Target, a four-helix bundle protein from Candidatus Curtissbacteria (possibly just one domain of it): MIYDVTDLDVYNRALKALNLVYRLEKQIPNSHYRLAIQLTSAAEGIPAHIAEGFAKRRSIKEWRRYLDIAMGSSDETITQARAINVLSDHFVKIDKNLCNQVTSEYKIISKQLNKLKNNWVDYYKKI

Starting nanobody (VHH): QVQLVESGGGLVQPGRSLRLSCAASGYPIEFVRTAWYRQAPGKQRELVASISFLGDTNYADSVKGRFTISRDNGKNTVYLQMNSLKPEDTAVYYCNVGRNRYWGQGTQVTVSS

In silico complex, binder last:
Amino acid sequence: MIYDVTDLDVYNRALKALNLVYRLEKQIPNSHYRLAIQLTSAAEGIPAHIAEGFAKRRSIKEWRRYLDIAMGSSDETITQARAINVLSDHFVKIDKNLCNQVTSEYKIISKQLNKLKNNWVDYYKKI
Amino acid sequence: QVQLVESGGGLVQPGRSLRLSCAASGYPIEFVRTAWYRQAPGKQRELVASISFLGDTNYADSVKGRFTISRDNGKNTVYLQMNSLKPEDTAVYYCNVGRNRYWGQGTQVTVSS
């Protein structure tokens, strides 16, 4: 069985979701640049971890390990978006609706990653 | 080796129903976007319906309320239920998986009195 990582719905969703993350990043004040870096680093790591794990998918243990790492990055992205939502009480430039969009999107990505991990069949197992 | 086998097409009268099936082998469809496209003679291929990994559906405006896409992961099969068929639905219908990577051979749907 052979297909490309770009076939996976969650991989494409994680790439598309970066658009929301970059829009939110632009709204974070320079005084909180560390939050901006943490947000973008976590979100960018998700498709990277999926791609690396997929390349190693001959080992189902390695594939699942990288999916766990990607889920951790997705949950971190959610937490950073929540912190930025709190920050929006102090900075009017930060759009709370965009914070909520990021949170909602990455909750979906976390669900997809978990379902992919749990439902993936070991296609390289030999009889 | 990936194979998509489409079935369920045919000649029907306006107002009738058809159910298309696309059985996939060698490629698990659960984790990917799966779609039905159609191409009428002399026209470009157009998206009819798609279904995502989590089951979110999207429909062309011309088929909303009449067509339903669904998936059976246990049978590795995607379906298109087509109700209230119109002559303008006449086309070759194609199953697509993997974002234009794999296509079925197509099945003809002809709606004519």
């Amino acid at each position: 069985m052979i297909y490309d990582v770009t076939d996976l719905d969650v991989y494409n969703r994680a790439l598309k979701a970066l658009n929301l993350v970059y829009r939110l990043e632009k709204q974070i004040p320079n005084s909180h640049y560390r939050l901006a870096i943490q947000l973008t680093s976590a979100a960018e790591g998700i498709p990277a971890h999926i791609a690396e794990g997929f390349a190693k998918r001959r080992s189902i243990k390695e594939w699942r390990r990288y999916l766990d790492i990607a889920m951790g990055s997705s949950d971190e992205t959610i937490t950073q978006a929540r912190a930025i939502n709190v920050l929006s009480d102090h900075f009017v430039k930060i759009d709370k609706n965009l914070c909520n969009q990021v949170t909602s999107e990455y909750k979906i990505i976390s669900k997809q990653l978990n379902k992919l991990k749990n439902n993936w069949v070991d296609y390289y197992k030999k009889i | 080796q990936v194979q998509l086998v489409e079935s369920g097409g045919g000649l029907v009268q306006p107002g009738r129903s058809l159910r298309l099936s696309c059985a996939a082998s060698g490629y698990p469809i659960e984790f990917v976007r799966t779609a039905w496209y159609r191409q009428a003679p002399g026209k470009q291929r157009e998206l009819v319906a798609s279904i995502s990994f989590l089951g979110d559906t999207n429909y062309a405006d011309s088929v909303k309320g009449r067509f339903t896409i669904s998936r059976d992961n246990g049978k590795n099969t995607v379906y298109l239920q087509m109700n209230s068929l119109k002559p303008e639905d006449t086309a070759v219908y194609y199953c697509n998986v993997g974002r234009n990577r794999y296509w079925g051979q197509g099945t003809q749907v002809t709606v004519s009195s």

The site combined the target's N-terminal stretch, including the acidic Asp4, Asp7 and Asp9, with a C-terminal helical face running through Gln112, Lys115, Leu116 and Tyr123. The nanobody reached it with all three CDRs. Residues are numbered sequentially along each chain, without an antibody numbering scheme. All structures and binding effects here were inferred by computation, and none was observed experimentally. Every change was made in the nanobody, and each variant was compared with the incumbent, the best design up to that point.

Leucine in place of Tyr27 in CDR1, together with tryptophan in place of Phe53 in CDR2, was predicted to diminish binding. Tyr27 had hydrogen-bonded to the target's Asp7, while Phe53 had rested against the target's Asp9, Gln112, Lys115 and Leu116. Leucine has no hydroxyl and tryptophan needs more room, but the variant could not be docked reliably, and either change might have been responsible.

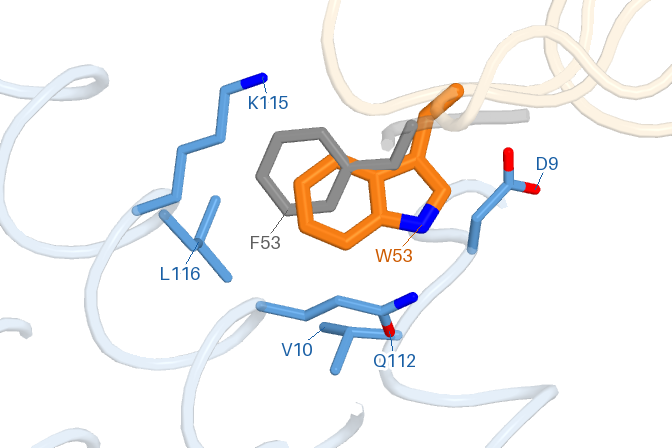
Tryptophan in place of Phe53 near Asp9, Gln112, Lys115 and Leu116, with the old side chain gray, the new one orange and target residues blue. Only one of the repeated predictions is pictured each time, with dashes for its possible hydrogen bonds; only those that persist from model to model count as bonds in the text.

With leucine in place of Phe31 in CDR1, binding was predicted to diminish. The phenylalanine had lain against the target's Leu116, Asn119 and Trp120, and its backbone had hydrogen-bonded to that of the target's Asp9. Leucine kept the hydrophobic character, but no trustworthy pose emerged to show how it fitted.

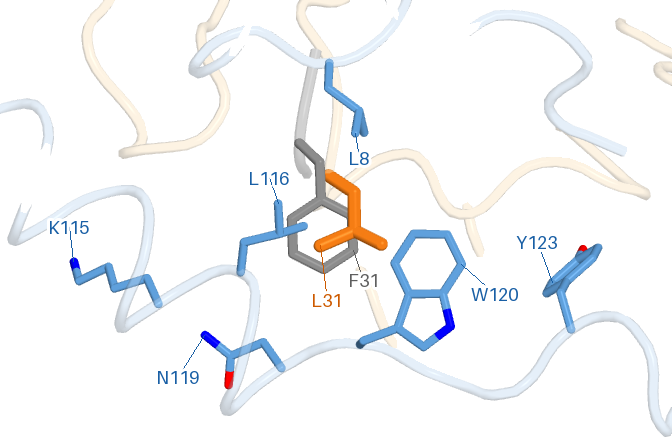
Leucine in place of Phe31, with the target's Leu116, Asn119 and Trp120.

The next variant put asparagine in place of Tyr27 and lysine in place of Arg33, both in CDR1, and was predicted to diminish binding. Asparagine can form hydrogen bonds but has far less reach than the tyrosine that had met the target's Asp7. Arg33 had only grazed the target's Asp9. The binding mode was uncertain, and the effects of the two changes could not be separated.

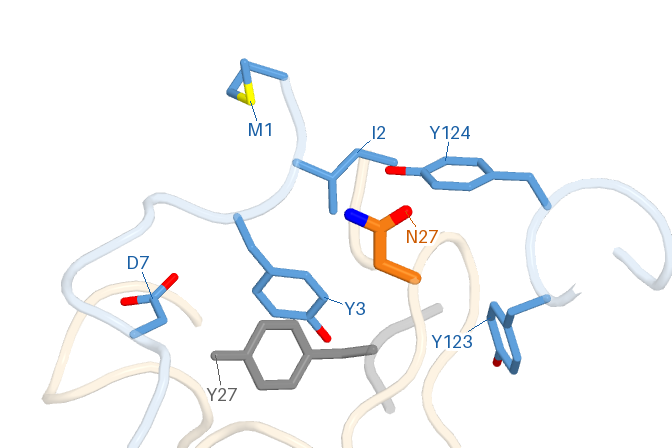
Asparagine in place of Tyr27, with the target's Met1, Ile2, Tyr3 and Asp7.

Proline in place of Phe31 was predicted to boost binding greatly, and this variant became the incumbent. Proline kept the backbone hydrogen bond to the target's Asp9 and traded the contacts with Leu116, Asn119 and Trp120 for packing against the target's Tyr123. Next door, the nanobody's Glu30 left Asn119, formed a salt bridge with the target's Lys115 and also met Tyr123, while the nanobody's Pro28 reached the target's Ile127. Proline restricts the backbone, so it probably favored a better-fitting loop shape that neither phenylalanine nor leucine encouraged.

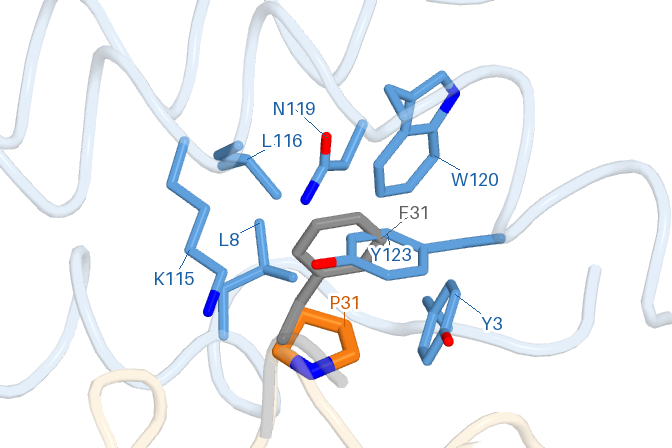
Proline in place of Phe31, with the target's Lys115, Leu116, Asn119, Trp120 and Tyr123.

Histidine in place of Arg33, combined with asparagine in place of Arg99 in CDR3, was predicted to boost binding, and both changes were carried forward. Position 33 went from marginal contact to a main-chain hydrogen bond with the target's Asp7. Arg99 had simply leaned on the target's Asn12, whereas the shorter asparagine also hydrogen-bonded to it, a natural pairing of amides. Neither change was tested alone, so the gain belonged to the pair.

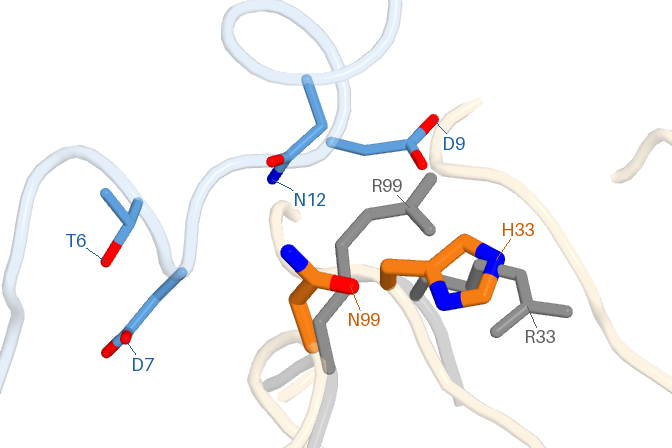
Asparagine in place of Arg99 and histidine in place of Arg33, with the target's Asp7, Asp9 and Asn12.

Phenylalanine in place of Pro28 and lysine in place of Asn99 were together predicted to diminish binding sharply. Pro28, in CDR1, had nestled among the target's Tyr3, Tyr123, Lys126 and Ile127, with a backbone hydrogen bond to Tyr3. Phenylalanine retained only Tyr123 and Lys126. Lysine hardly reached the target's Asn12, and the nanobody's His33 lost its backbone bond to Asp7. Both loops had given up contacts, so neither change could be singled out.

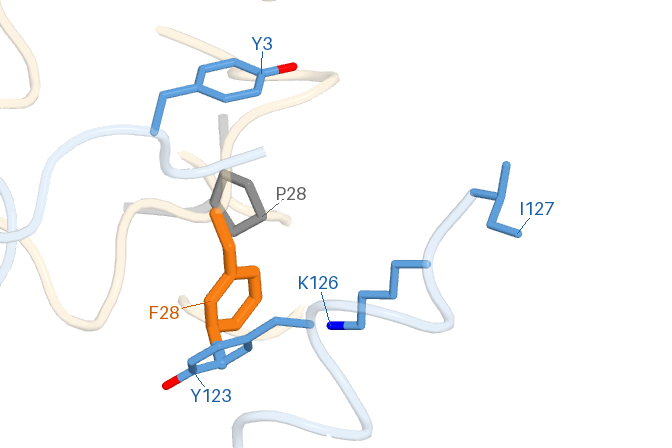
Phenylalanine in place of Pro28, with the target's Tyr3, Tyr123, Lys126 and Ile127.

Asparagine in place of Val32 in CDR1 was also predicted to diminish binding severely. Valine had packed against the target's Tyr3 and Asp7, and the variant had no dependable pose. A polar amide may have been a poor substitute for a small, branched hydrophobe that could both pack and steady the loop.

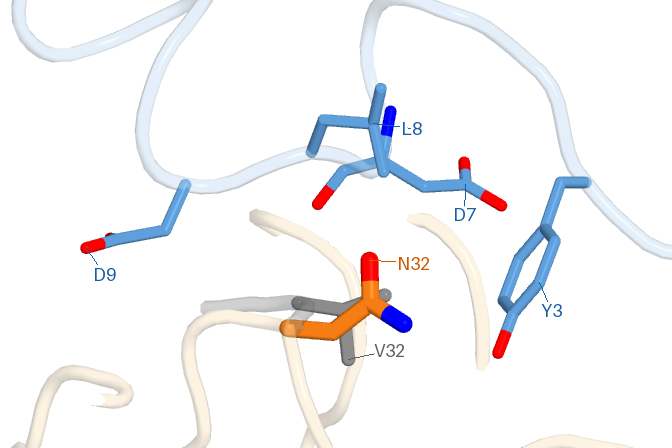
Asparagine in place of Val32, laid onto the earlier design's pose, with the target's Tyr3 and Asp7.

Putting serine in place of Pro28 and phenylalanine in place of Pro31 was predicted to diminish binding by a wide margin. Serine merely brushed the target's Met1 and Ile2. Phenylalanine returned to the target's Leu116, Asn119 and Trp120, and the nanobody's Glu30 lost its hold on Lys115 and Tyr123. This largely reversed the earlier rearrangement, supporting the idea that Pro31 positioned Glu30, although the serine may have added to the loss.

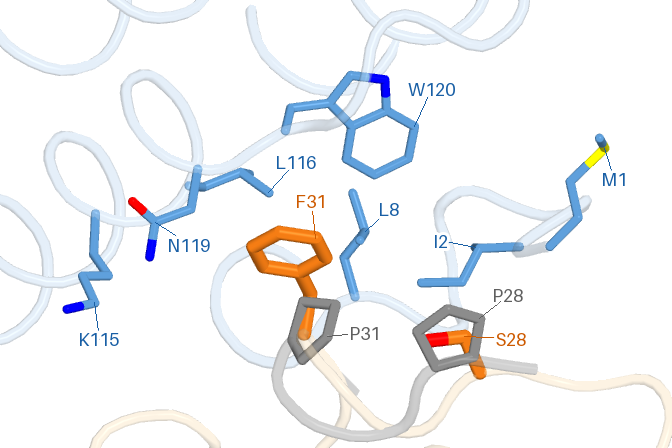
Phenylalanine in place of Pro31 and serine in place of Pro28, with the target's Met1, Ile2, Leu116, Asn119 and Trp120.

Phenylalanine in place of Tyr27, which removed only a hydroxyl, was predicted to diminish binding. Tyrosine had touched the target's Ile2, Tyr3 and Asp7 and hydrogen-bonded to Asp7, whereas phenylalanine packed against Met1 alone. The nanobody's Gly26 gained a backbone bond to Met1, and its Pro28 moved from the target's Tyr3 and Lys126 to Ile2. The hydroxyl seemed to have tethered the ring to the aspartate.

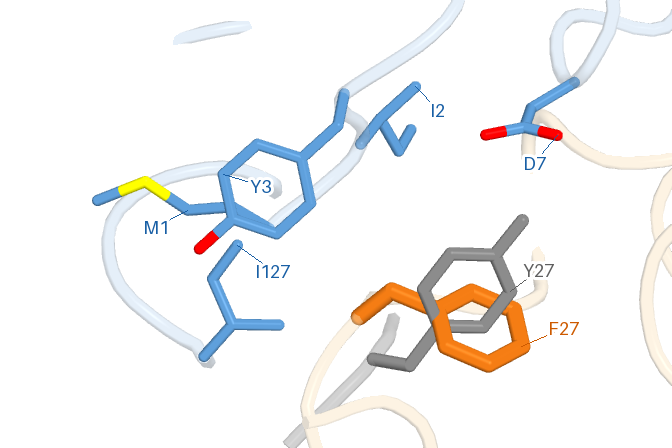
Phenylalanine in place of Tyr27, with the target's Met1, Ile2, Tyr3 and Asp7.

With alanine in place of Gly98 in CDR3, binding was predicted to get a boost, and the variant took over as incumbent. Glycine had scarcely contacted the target's Thr6 and Asp7, but alanine packed against Asp7. Its methyl group plausibly filled a small gap and reduced the loop's flexibility. In CDR1, Tyr27 and Pro28 left the target's Tyr3 for Met1 and Ile2 respectively, and Gly26 made a backbone bond to Met1.

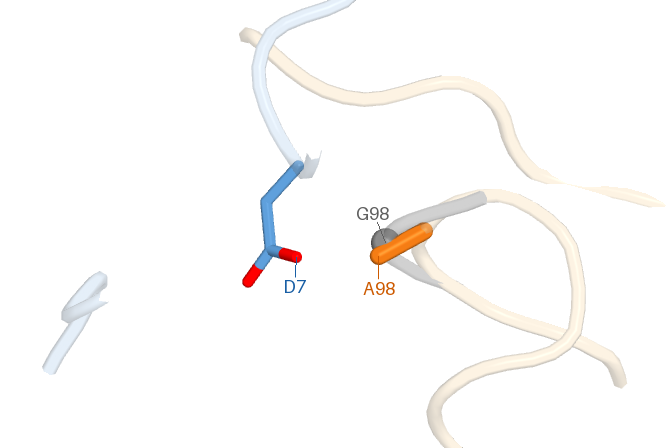
Alanine in place of Gly98, with the target's Asp7.

Tyrosine in place of Phe53 was predicted to diminish binding. It kept phenylalanine's contacts and added hydrogen bonds to the target's Tyr123 and to the backbone of Lys115 and Leu116, so the contacts did not explain the result. One possibility was that burying the hydroxyl cost more than those bonds repaid.

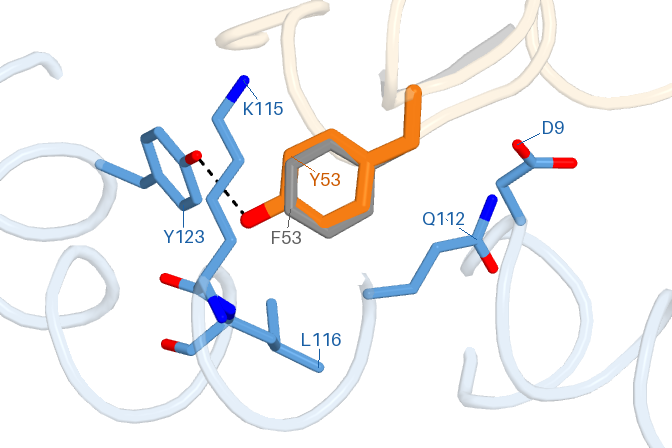
Tyrosine in place of Phe53, with the target's Asp9, Gln112, Lys115, Leu116 and Tyr123.

Leucine in place of Arg101 in CDR3 was predicted to diminish binding steeply. Arginine had formed salt bridges with the target's Asp4 and Asp7 and a hydrogen bond with Thr6. Leucine, shorter and uncharged, barely reached Asp7, which probably left this acidic patch without its positive partner.

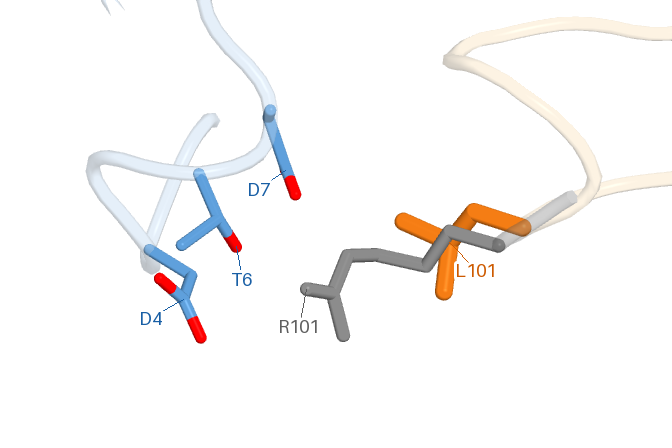
Leucine in place of Arg101, with the target's Asp4, Thr6 and Asp7.

For methionine in place of Glu30, the prediction was greatly diminished binding. Glutamate had paired with the target's Lys115 and lain against Tyr123, while methionine turned to Asn119 and Trp120. The rest of CDR1 shifted from the target's Met1 back toward Tyr3, and Tyr27 stopped packing against Asp7. The new hydrophobic contacts apparently could not make up for the salt bridge and the loop placement that went with it.

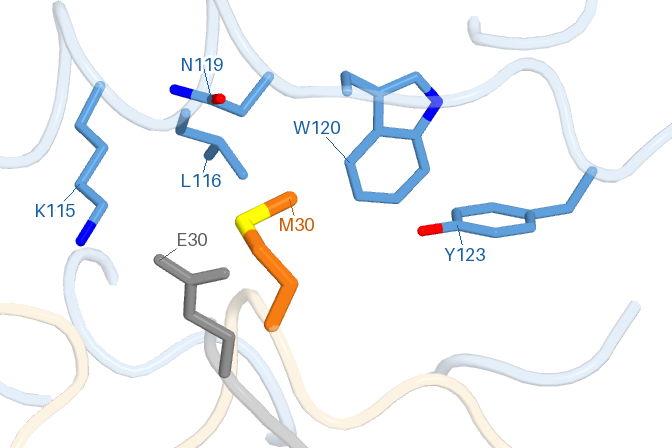
Methionine in place of Glu30, with the target's Lys115, Asn119, Trp120 and Tyr123.

Methionine in place of Arg101 was predicted to diminish binding heavily as well. Although longer and more flexible than leucine, it too made only glancing contact with the target's Asp7 and replaced none of the bonds to Asp4, Thr6 and Asp7. Taken together, these variants pointed to arginine's charged, hydrogen-bonding tip as the part that mattered.

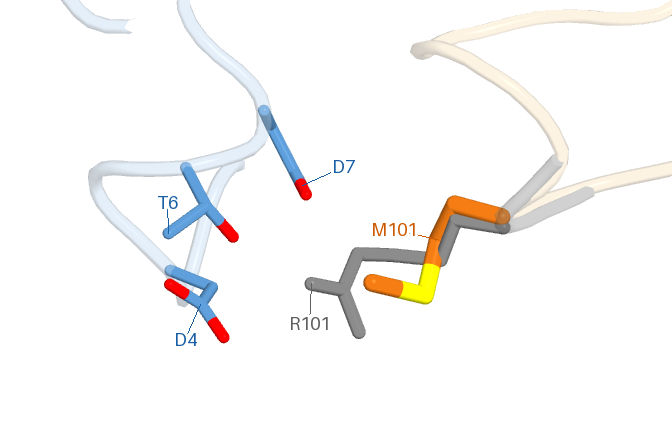
Methionine in place of Arg101, with the target's Asp4, Thr6 and Asp7.

Phenylalanine in place of Tyr27 was tried again, now alongside Ala98, and was predicted to diminish binding strongly. This time the ring stayed against the target's Ile2 and Asp7, but it lost Met1 and the hydrogen bond to Asp7. That bond had disappeared in both backgrounds, making it the likeliest reason tyrosine was preferred.

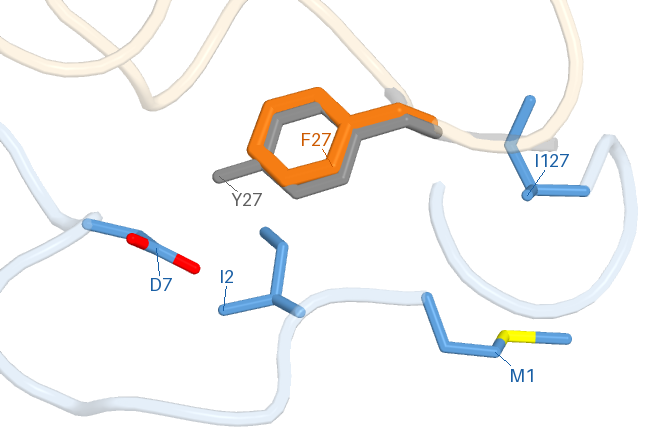
Phenylalanine in place of Tyr27, with the target's Met1, Ile2 and Asp7.

With phenylalanine in place of Ala98, binding was predicted to diminish drastically. The ring still touched the target's Asp7, and the nanobody's His33 and Asn99 picked up contacts with Asp9 and Asn12 respectively. However, the nanobody's Tyr27 lost Ile2 and all contact with Asp7. A space that suited a methyl group seemed unable to take a ring without displacing the tyrosine.

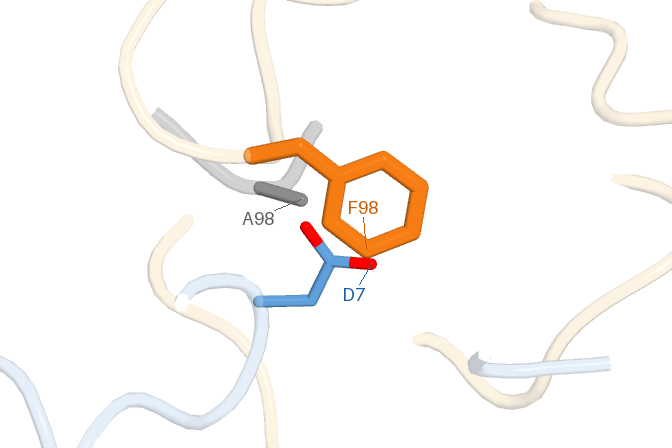
Phenylalanine in place of Ala98, with the target's Asp7.

Leucine in place of Phe53 was predicted to diminish binding. It preserved the backbone hydrogen bond to the target's Asp9 and the packing against Asp9, Gln112 and Lys115, but fell short of Leu116. The smaller side chain presumably left that hydrophobic spot underfilled.

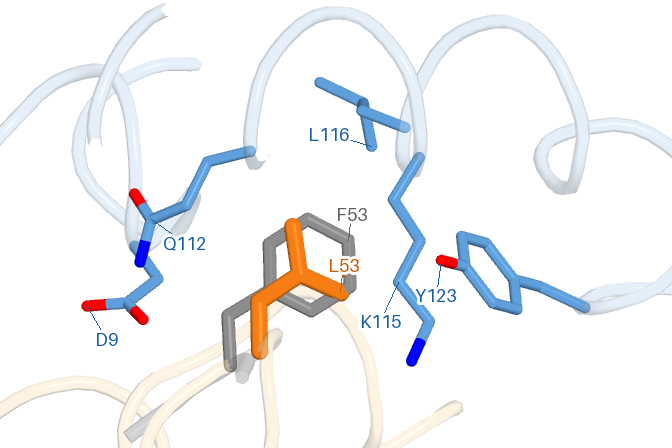
Leucine in place of Phe53, with the target's Asp9, Gln112, Lys115 and Leu116.

Lysine in place of Phe53 was predicted to diminish binding very substantially, and the complex could not be modelled with confidence. Although the target's Asp9 was nearby, a positive charge in the ring's position would also have faced Lys115 and the nonpolar Leu116, probably an unfavorable setting.

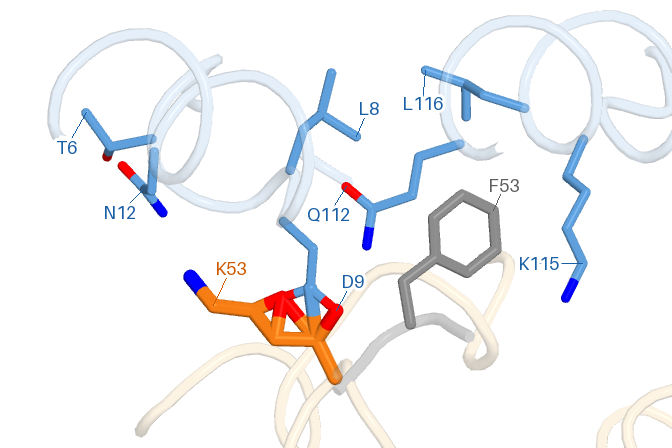
Lysine in place of Phe53, with the target's Asp9, Gln112, Lys115 and Leu116.

Valine in place of Glu30, paired with tyrosine in place of Arg101, was predicted to diminish binding greatly. No convincing pose was found. The changes removed the charged partners of the target's Lys115 and of its Asp4 and Asp7, so the result agreed with the single changes at those positions without showing which loss weighed more.

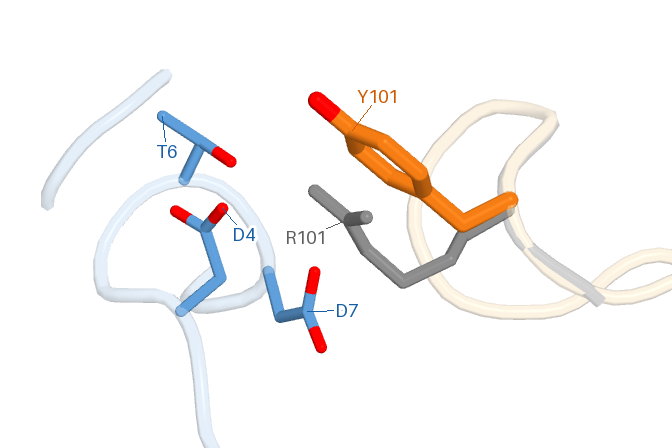
Tyrosine in place of Arg101, laid onto the earlier design's pose, with the target's Asp4, Thr6 and Asp7.

The best design overall carried proline in place of Phe31, histidine in place of Arg33, alanine in place of Gly98 and asparagine in place of Arg99. It was predicted to bind far better than the starting nanobody, with a confidently modelled interface.

Final nanobody: QVQLVESGGGLVQPGRSLRLSCAASGYPIEPVHTAWYRQAPGKQRELVASISFLGDTNYADSVKGRFTISRDNGKNTVYLQMNSLKPEDTAVYYCNVANNRYWGQGTQVTVSS

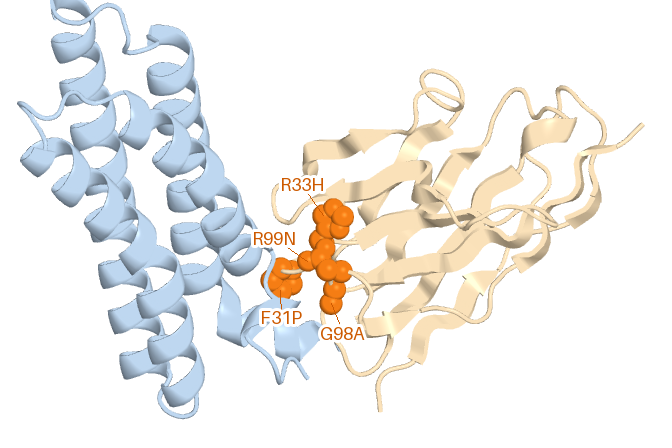
The whole final complex, with the target pale blue, the nanobody pale orange and the side chains that differ from the start as orange spheres.

The predictions favored a binder that surrounded the target's Asp7. That meant arginine at 101 to pair with Asp4 and Asp7, tyrosine at 27 to donate a hydrogen bond, and compact valine and alanine at 32 and 98 to pack alongside. On the helical side, they favored proline at 31 against the target's Tyr123, glutamate at 30 opposite Lys115, and phenylalanine at 53 reaching Leu116, with the backbones at 31 and 53 bonded to Asp9. Pro28 also packed well, though it was only ever changed in combination. His33 and Asn99 were favored as a pair, but were not among the final model's main contacts.

The predictions argued against uncharged replacements at 30 or 101, losing the hydroxyl at 27, phenylalanine or leucine at 31, a polar amide at 32 and a bulky ring at 98. At 53, a smaller, charged or hydroxyl-bearing side chain was disfavored, even when it made extra hydrogen bonds.